Designing a nanobody against a STAS domain

The target was a STAS domain-containing protein from Nocardiaceae, possibly one domain of a longer chain: MTVTPHNLDDEGTTRSKAMAESTVAVAATGAIFTSVSAGTDAVLVRVHGDIDMRSAPILRDYICGRVSVGVRLVLDLTNVGFFGIAGLTVFTALDETVESAGTTWCLVEGHAVHRLLEATSVVPSVRRFTTVDSAL

The starting binder was a nanobody (VHH): QVQLVESGGGLVQAGGSLRLSCAASGIIFRLGFNGWYRQAPGKERELVAGIEGISGRTYYADSVKGRFTISRDNAKNTVYLQMNSLKPEDTAVYYCAAITEDPGLKKYWGQGTQVTVSS

Predicted structure:
Amino acid sequence: MTVTPHNLDDEGTTRSKAMAESTVAVAATGAIFTSVSAGTDAVLVRVHGDIDMRSAPILRDYICGRVSVGVRLVLDLTNVGFFGIAGLTVFTALDETVESAGTTWCLVEGHAVHRLLEATSVVPSVRRFTTVDSAL
Amino acid sequence: QVQLVESGGGLVQAGGSLRLSCAASGIIFRLGFNGWYRQAPGKERELVAGIEGISGRTYYADSVKGRFTISRDNAKNTVYLQMNSLKPEDTAVYYCAAITEDPGLKKYWGQGTQVTVSS
């Protein structure tokens, strides 16, 4: 399933807002983080690459910097190839940050995240989804 | 060769306390995820408490928050579980586990120690 490139300006939808500015950060191991506004009430943060003990702290700071009052955060990890034990700290940092900001987050997990959560039996405090569409 | 040696289990009355210990050789606890898991009869094994090696961040099952504390002594390569205000529902075999990332995700288990809480 593909997103069509023309949905921003088509046929009278009042939802054709410009996709918000994408902010890119690159971790030392080549992981790429991007964020875009999703509608008026959510930010979608996407991660490509590997999350290990070097990139996890950078992702943690990046994501927590995207938490805003009145805006829920969707964390998309479906394109993560490796998600190490250090990545668990991202979830706990998000829990604390959204609590302080009075908002919420949810997880779109991929295969690598699923494997780690099964191995450790850690249960995230938030709803989990397999696709971004279902989380928005 | 990886060995996890558990100790500290036993029989205790409700409201009592126990301290479990897990000493490791062949791996370094600080470099992985270490946890205490429990399995009651007829139930699946569940994470009770975990500690992430590098950061030292801890994780607890909701049923034990405020009563159990996981800690680590890096010099002794040992992880502890202090269990306070024990309830009959805490009765289970408790297993120490280590999860490492070299290579891939490998899990190592101790043999388990019985904790029995009488009412």

The site was largely nonpolar, formed by the target's G84 to T92 and L116 to V122, each part helix and part loop. The binder met it with all three CDR loops and framework residues Y37 and L47. Numbering runs sequentially along each chain, without an antibody scheme. Every structure here was computed, as was every verdict on whether a swap raised, lowered or preserved binding. Each variant was built on and compared with the incumbent, the best design up to that point.

1. When E52N+L105I was introduced, the predicted complex was tighter. In CDR2, E52 had rested against the target's I85, whereas the shorter, neutral N52 hydrogen-bonded to its backbone. In CDR3, I105 kept the leucine's contact with the target's L116 and added R115. The binder's I54 also settled onto I85 and A86, while its F33 lost L88. An amide plausibly suited exposed backbone in nonpolar surroundings, but neither swap was tested alone. This variant became the incumbent.

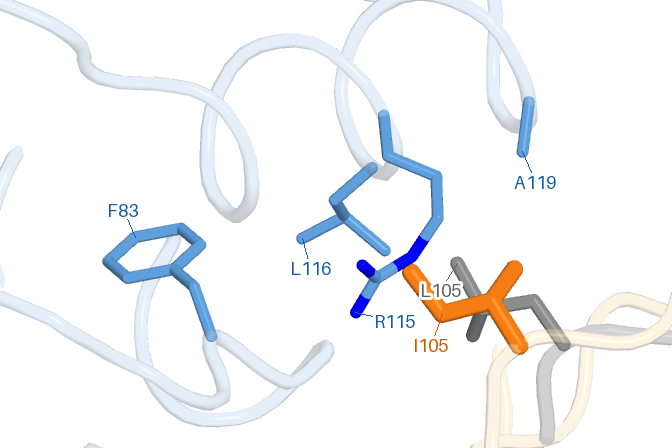
L105I beside the target's F83, R115, L116 and A119, with the old side chain gray, the new one orange and target residues blue. Throughout, dashed lines are the polar contacts of just the one model drawn; only those that persist from model to model count as bonds in the text.

2. The N52D+Y59N change hurt predicted binding badly, and no reliable complex emerged. In CDR2, N52 had bonded to the target's I85 backbone and Y59 had lain against its V122. Aspartate lacks the amide's hydrogen-bond donor, and asparagine offers little nonpolar surface, so either could have been responsible.

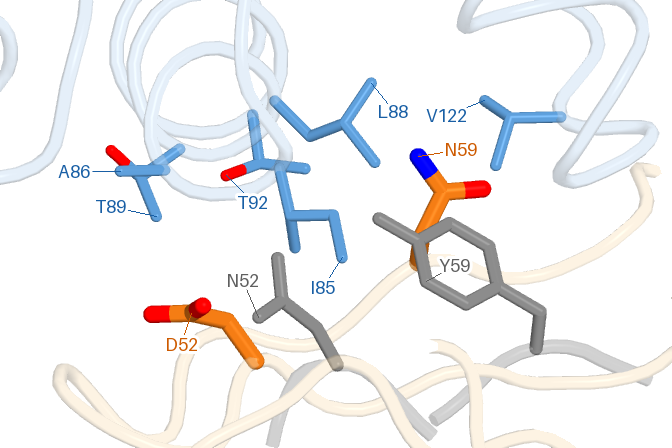
N52D+Y59N near the target's I85, L88, T92 and V122.

3. After G32F+Y59M, the predicted affinity was lower. M59 still reached the target's V122, and F32 in CDR1 only grazed I85, as the glycine had. The binder's R57 gained a salt bridge to the target's E96 and its I105 reached A119, but its E101 lost contact with G84 and I85, including a backbone hydrogen bond. That loss may have outweighed the gains.

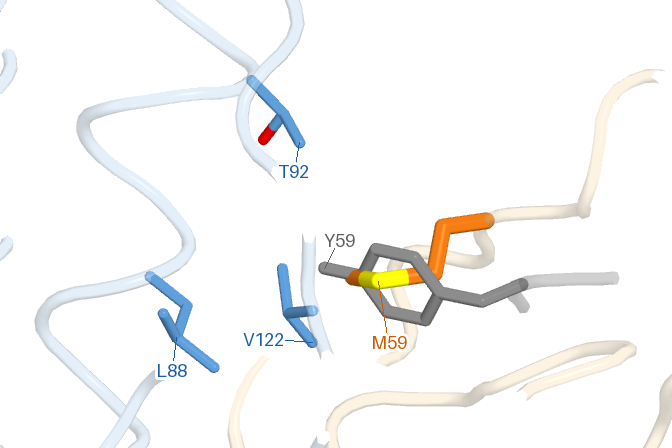
Y59M with the target's L88, T92 and V122.

4. For Y59D+G104I, predicted binding was much lower, with no dependable placement of the binder. The first swap put a charge where tyrosine had covered the target's nonpolar V122. G104 in CDR3 had made no steady contact, but a branched residue there might have restricted the loop's shape.

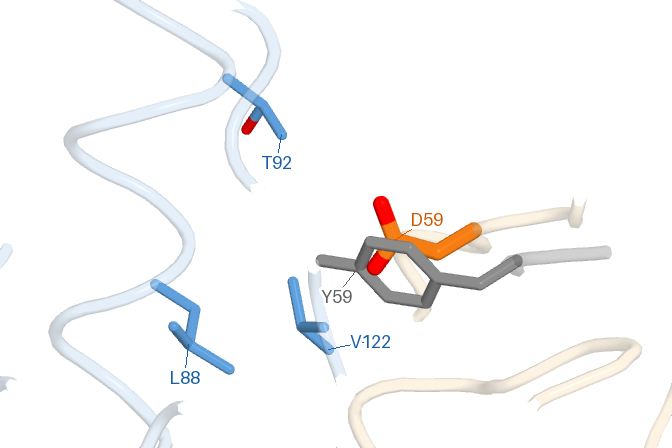
Y59D with the target's L88, T92 and V122.

5. When R57P+K107L was introduced, the predicted complex was far weaker and its geometry uncertain. R57 in CDR2 had leaned on the target's T92, while K107 in CDR3 had touched A119 and hydrogen-bonded to its backbone. Leucine's side chain cannot donate such a bond, and proline may have distorted CDR2.

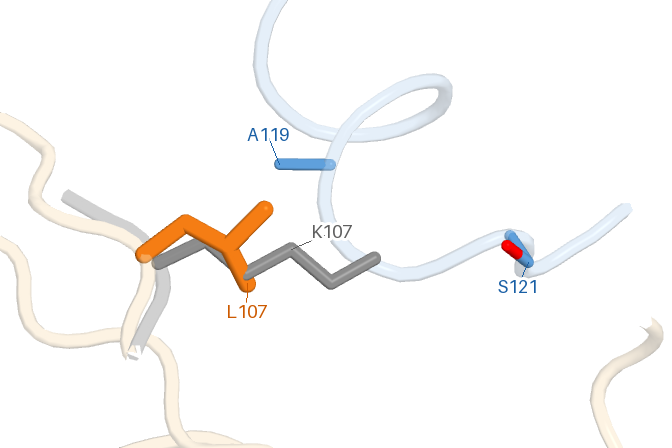
K107L near the target's A119 and S121, drawn on the earlier design's pose.

6. The F33S+N52V change hurt predicted binding severely, leaving no trustworthy pose. F33 in CDR1 had bridged the two halves of the site, touching the target's I85, T120 and V122, and serine was probably too small to do so. Valine also removed the amide at the binder's position 52, so the blame could not be divided.

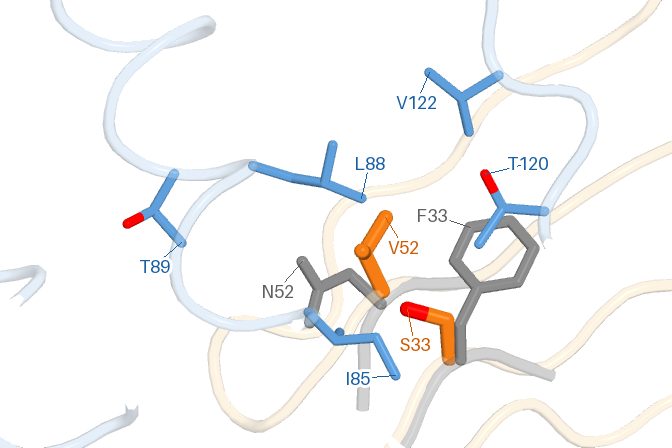
F33S+N52V near the target's I85, T120 and V122, drawn on the earlier design's pose.

7. After I54V+E101K, the predicted affinity was much lower, and the binder could not be placed with confidence. I54 in CDR2 had covered the target's M53, I85 and A86. E101 in CDR3 had lain along F82, G84 and I85, bonding to the I85 backbone. Valine shortened the nonpolar side chain, and lysine replaced a hydrogen-bond acceptor with a donor of opposite charge, perhaps the harsher change.

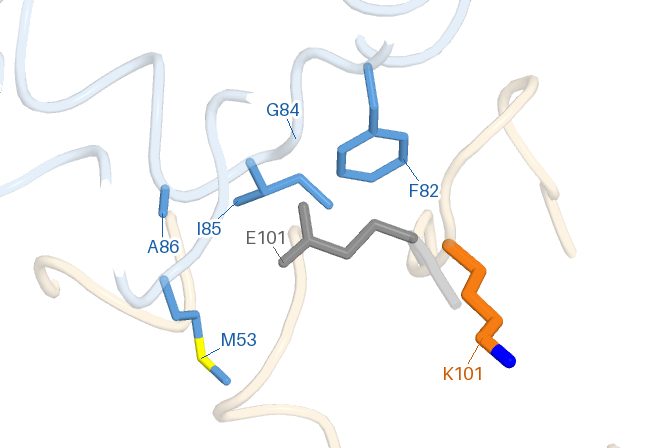
E101K near the target's F82, G84 and I85, drawn on the earlier design's pose.

8. For N52V+I99N, predicted binding was far lower, again without a credible complex. Valine's side chain could not reproduce the bond from N52 to the target's I85, and asparagine put a polar group where I99 in CDR3 had met the target's A119. Each swap plausibly mismatched its surroundings.

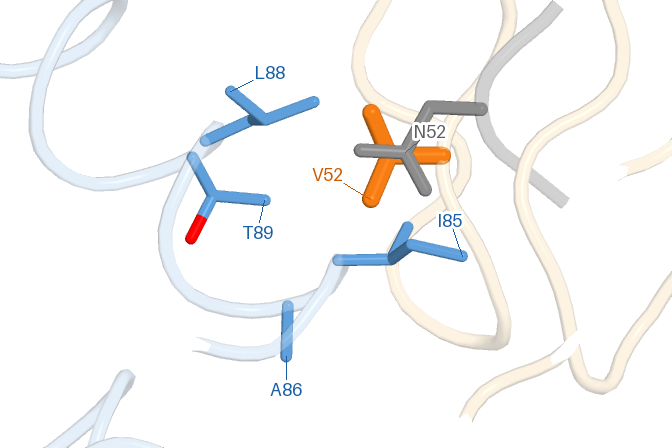
N52V with the target's I85, A86, L88 and T89.

9. When E101D was introduced, the predicted complex was much tighter. Like the glutamate, D101 lay against the target's F82, G84 and I85 and bonded to the I85 backbone, so the contacts alone did not explain the gain. One inference is that aspartate, a methylene shorter, held its carboxylate in place with less strain or less loss of freedom. This variant became the incumbent.

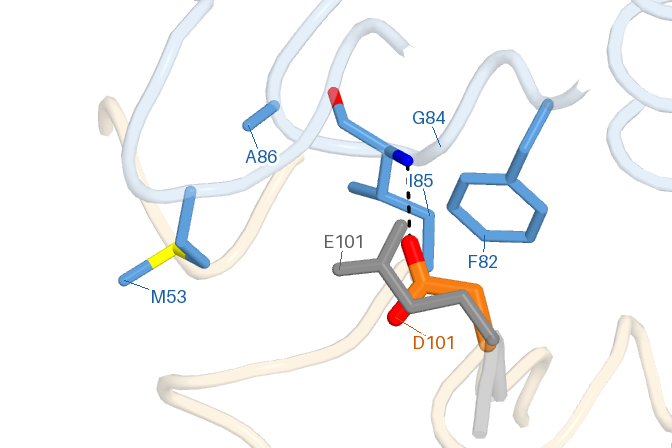
E101D with the target's F82, G84, I85 and A86.

10. The I54L+S55L change hurt predicted binding greatly. L54 kept the target's M53 but lost I85 and A86, while L55, also in CDR2, merely brushed R60 and T89, much as the serine had brushed T89. The binder gained contacts from Y37 to T120 and L47 to V122, and the salt bridge from R57 to E96, yet these did not compensate. Leucine's different branching may have fitted position 54 poorly, though the serine was lost too.

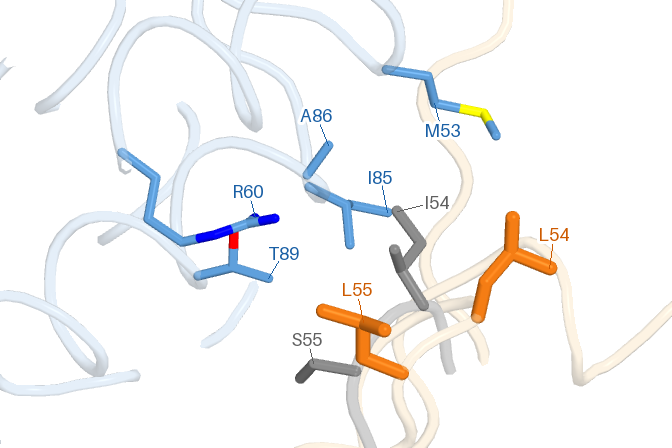
I54L+S55L with the target's M53, R60, I85, A86 and T89.

11. After Y59V+T100F, the predicted affinity was much lower. V59 only skimmed the target's T92 and V122, apparently too short to replace the tyrosine, and F100 in CDR3 stayed as marginal to I85 as the threonine had been. The binder's Y37, L47 and R57 picked up contacts with T120, V122 and T89 respectively, but its I105 came away from L116.

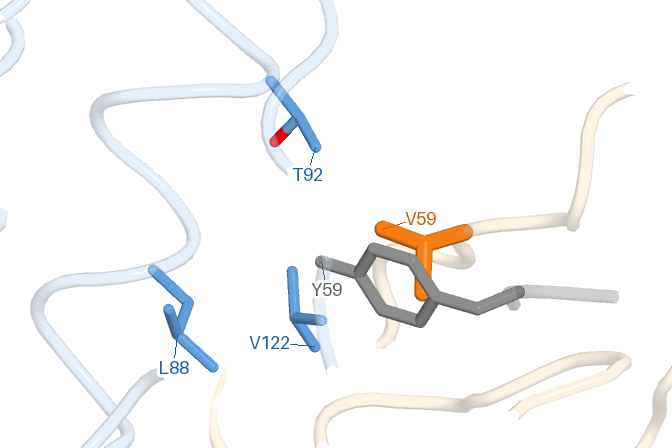
Y59V with the target's L88, T92 and V122.

12. For Y59N+K107Y, predicted binding was far lower, and no convincing pose was found. Y59 had covered the target's V122, and K107 had bonded to its A119 backbone. A small amide and a rigid ring were probably poor substitutes for the two, although their effects were not separated.

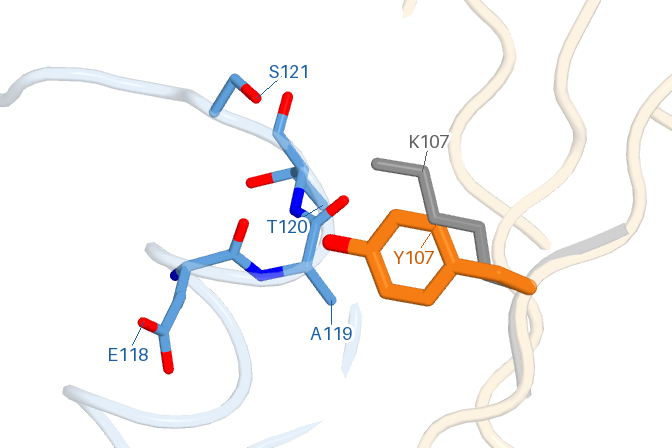
K107Y near the target's E118 to S121, drawn on the earlier design's pose.

13. When L31G+R57K was introduced, the predicted complex was tighter. Both positions were peripheral in the incumbent. L31 in CDR1 had grazed the target's M53 and I85, and G31 grazed only I85. K57 kept the arginine's positive charge and its faint contact with T92. The contacts offered no clear reason for the gain, and neither swap could be credited alone. This variant became the incumbent.

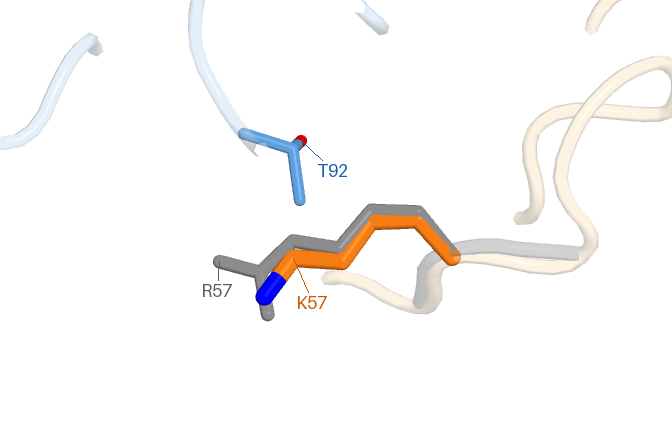
R57K beside the target's T92.

14. The G32F+I105W change hurt predicted binding substantially. W105 retained the target's R115 and L116 and spread onto G84, I85 and A119, while the binder's L47 gained V122. F32 again hardly met I85. Broader contact thus did not mean a better design: the indole may have crowded the site, or phenylalanine may have disturbed CDR1.

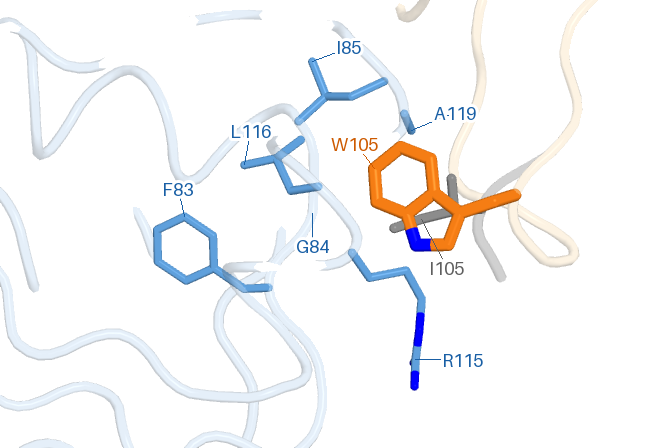
I105W with the target's G84, I85, R115, L116 and A119.

15. After S55A, the predicted affinity was much lower. The serine had only brushed the target's T89, and alanine made no steady contact. Next door, however, the binder's I54 lost M53, I85 and A86, against a gain of V122 by its L47. Since this swap came alone, it suggested that the serine hydroxyl helped hold CDR2 in the shape that presented I54.

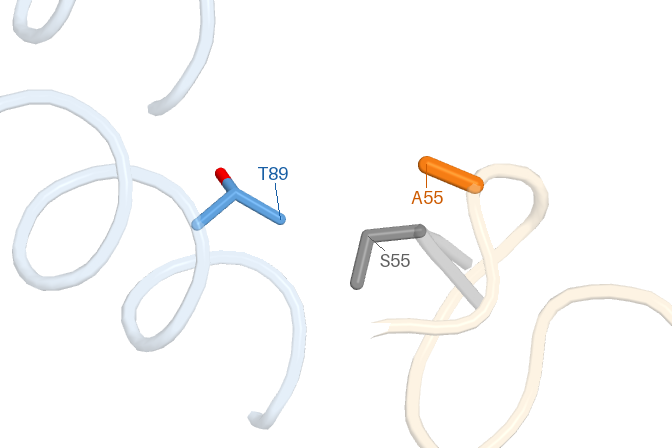
S55A beside the target's T89.

16. For Y59F+D101Y, predicted binding was much lower, and the binder's position was unresolved. Phenylalanine kept the ring that had met the target's V122 and dropped only a hydroxyl. Tyrosine replaced the compact carboxylate at the target's I85 backbone with a bulky ring, making it the likelier, though unproven, cause.

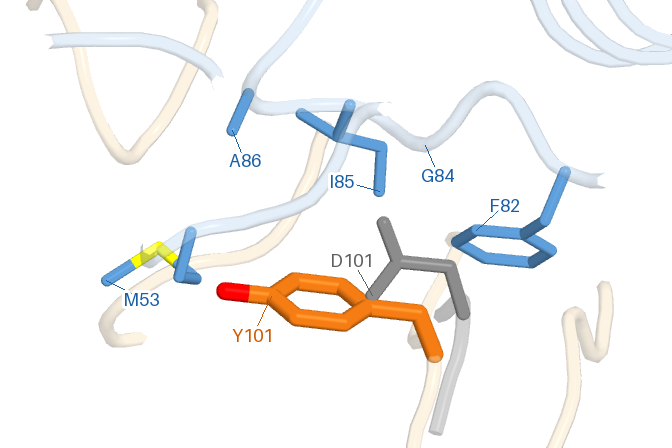
D101Y near the target's F82, G84 and I85, drawn on the earlier design's pose.

17. When I54L+D101N was introduced, the predicted complex was far weaker. L54 held the target's A86 but lost M53 and I85. N101 still touched I85 and bonded to its backbone, yet lost F82 and G84. Keeping that bond was therefore not enough, and the missing charge, the altered branching or both may have loosened the fit.

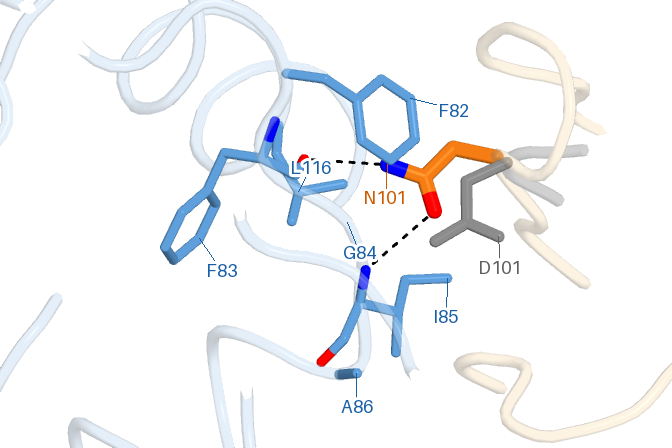
D101N with the target's F82, G84, I85 and A86.

18. The Y59R change hurt predicted binding. R59 still lay against the target's V122, and the binder's K57 gained a salt bridge to E96, so no lost contact explained the decline. A flexible, charged chain may simply have covered this nonpolar patch less well than the tyrosine ring.

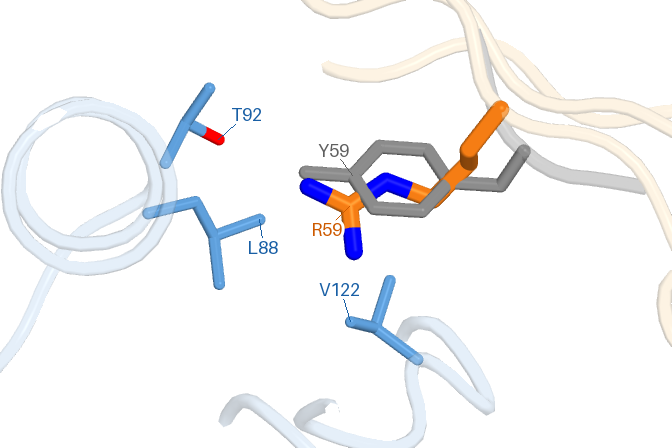
Y59R with the target's L88, T92 and V122.

The best design was variant 13, carrying L31G+E52N+R57K+E101D+L105I. It had a confidently modelled interface and was predicted to bind far better than the start: QVQLVESGGGLVQAGGSLRLSCAASGIIFRGGFNGWYRQAPGKERELVAGINGISGKTYYADSVKGRFTISRDNAKNTVYLQMNSLKPEDTAVYYCAAITDDPGIKKYWGQGTQVTVSS

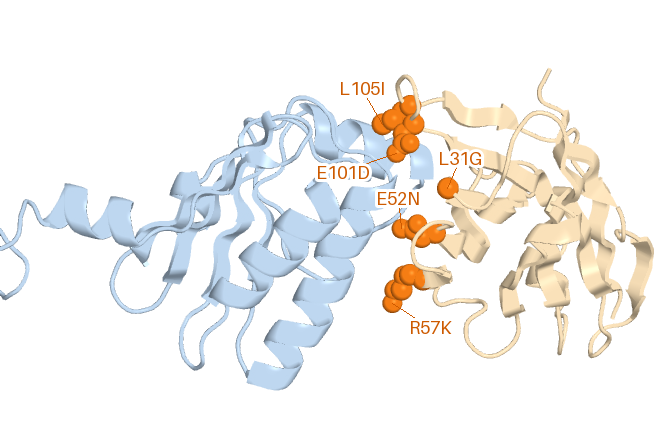
The whole final complex, with the target pale blue, the binder pale orange and side chains that differ from the start as orange spheres.

The predictions favored a binder that surrounded the target's I85, with a small amide at binder position 52 and a short carboxylate at 101 bonding to its backbone. E101D was the only gain traced to a single swap. Around these, they favored fitted nonpolar side chains: F33 across the target's I85, T120 and V122, I54 on M53, I85 and A86, Y59 on V122, I99 on A119 and T120, and I105 on R115 and L116. The binder's Y37 and K107 bonded to the backbones of T120 and A119, and its L47 met S121. S55 appeared to support CDR2 despite hardly contacting the target.

The predictions disfavored alanine at binder position 55 and arginine at 59. Less certainly, because the swaps came in pairs, they argued against other replacements of Y59, against giving up F33, N52, I54, I99, D101 or K107, and against added bulk at 32, 104 or 105. A salt bridge to the target's E96 appeared only in variants that lost, so extra contacts at the rim were no substitute for the modelled fit at the center.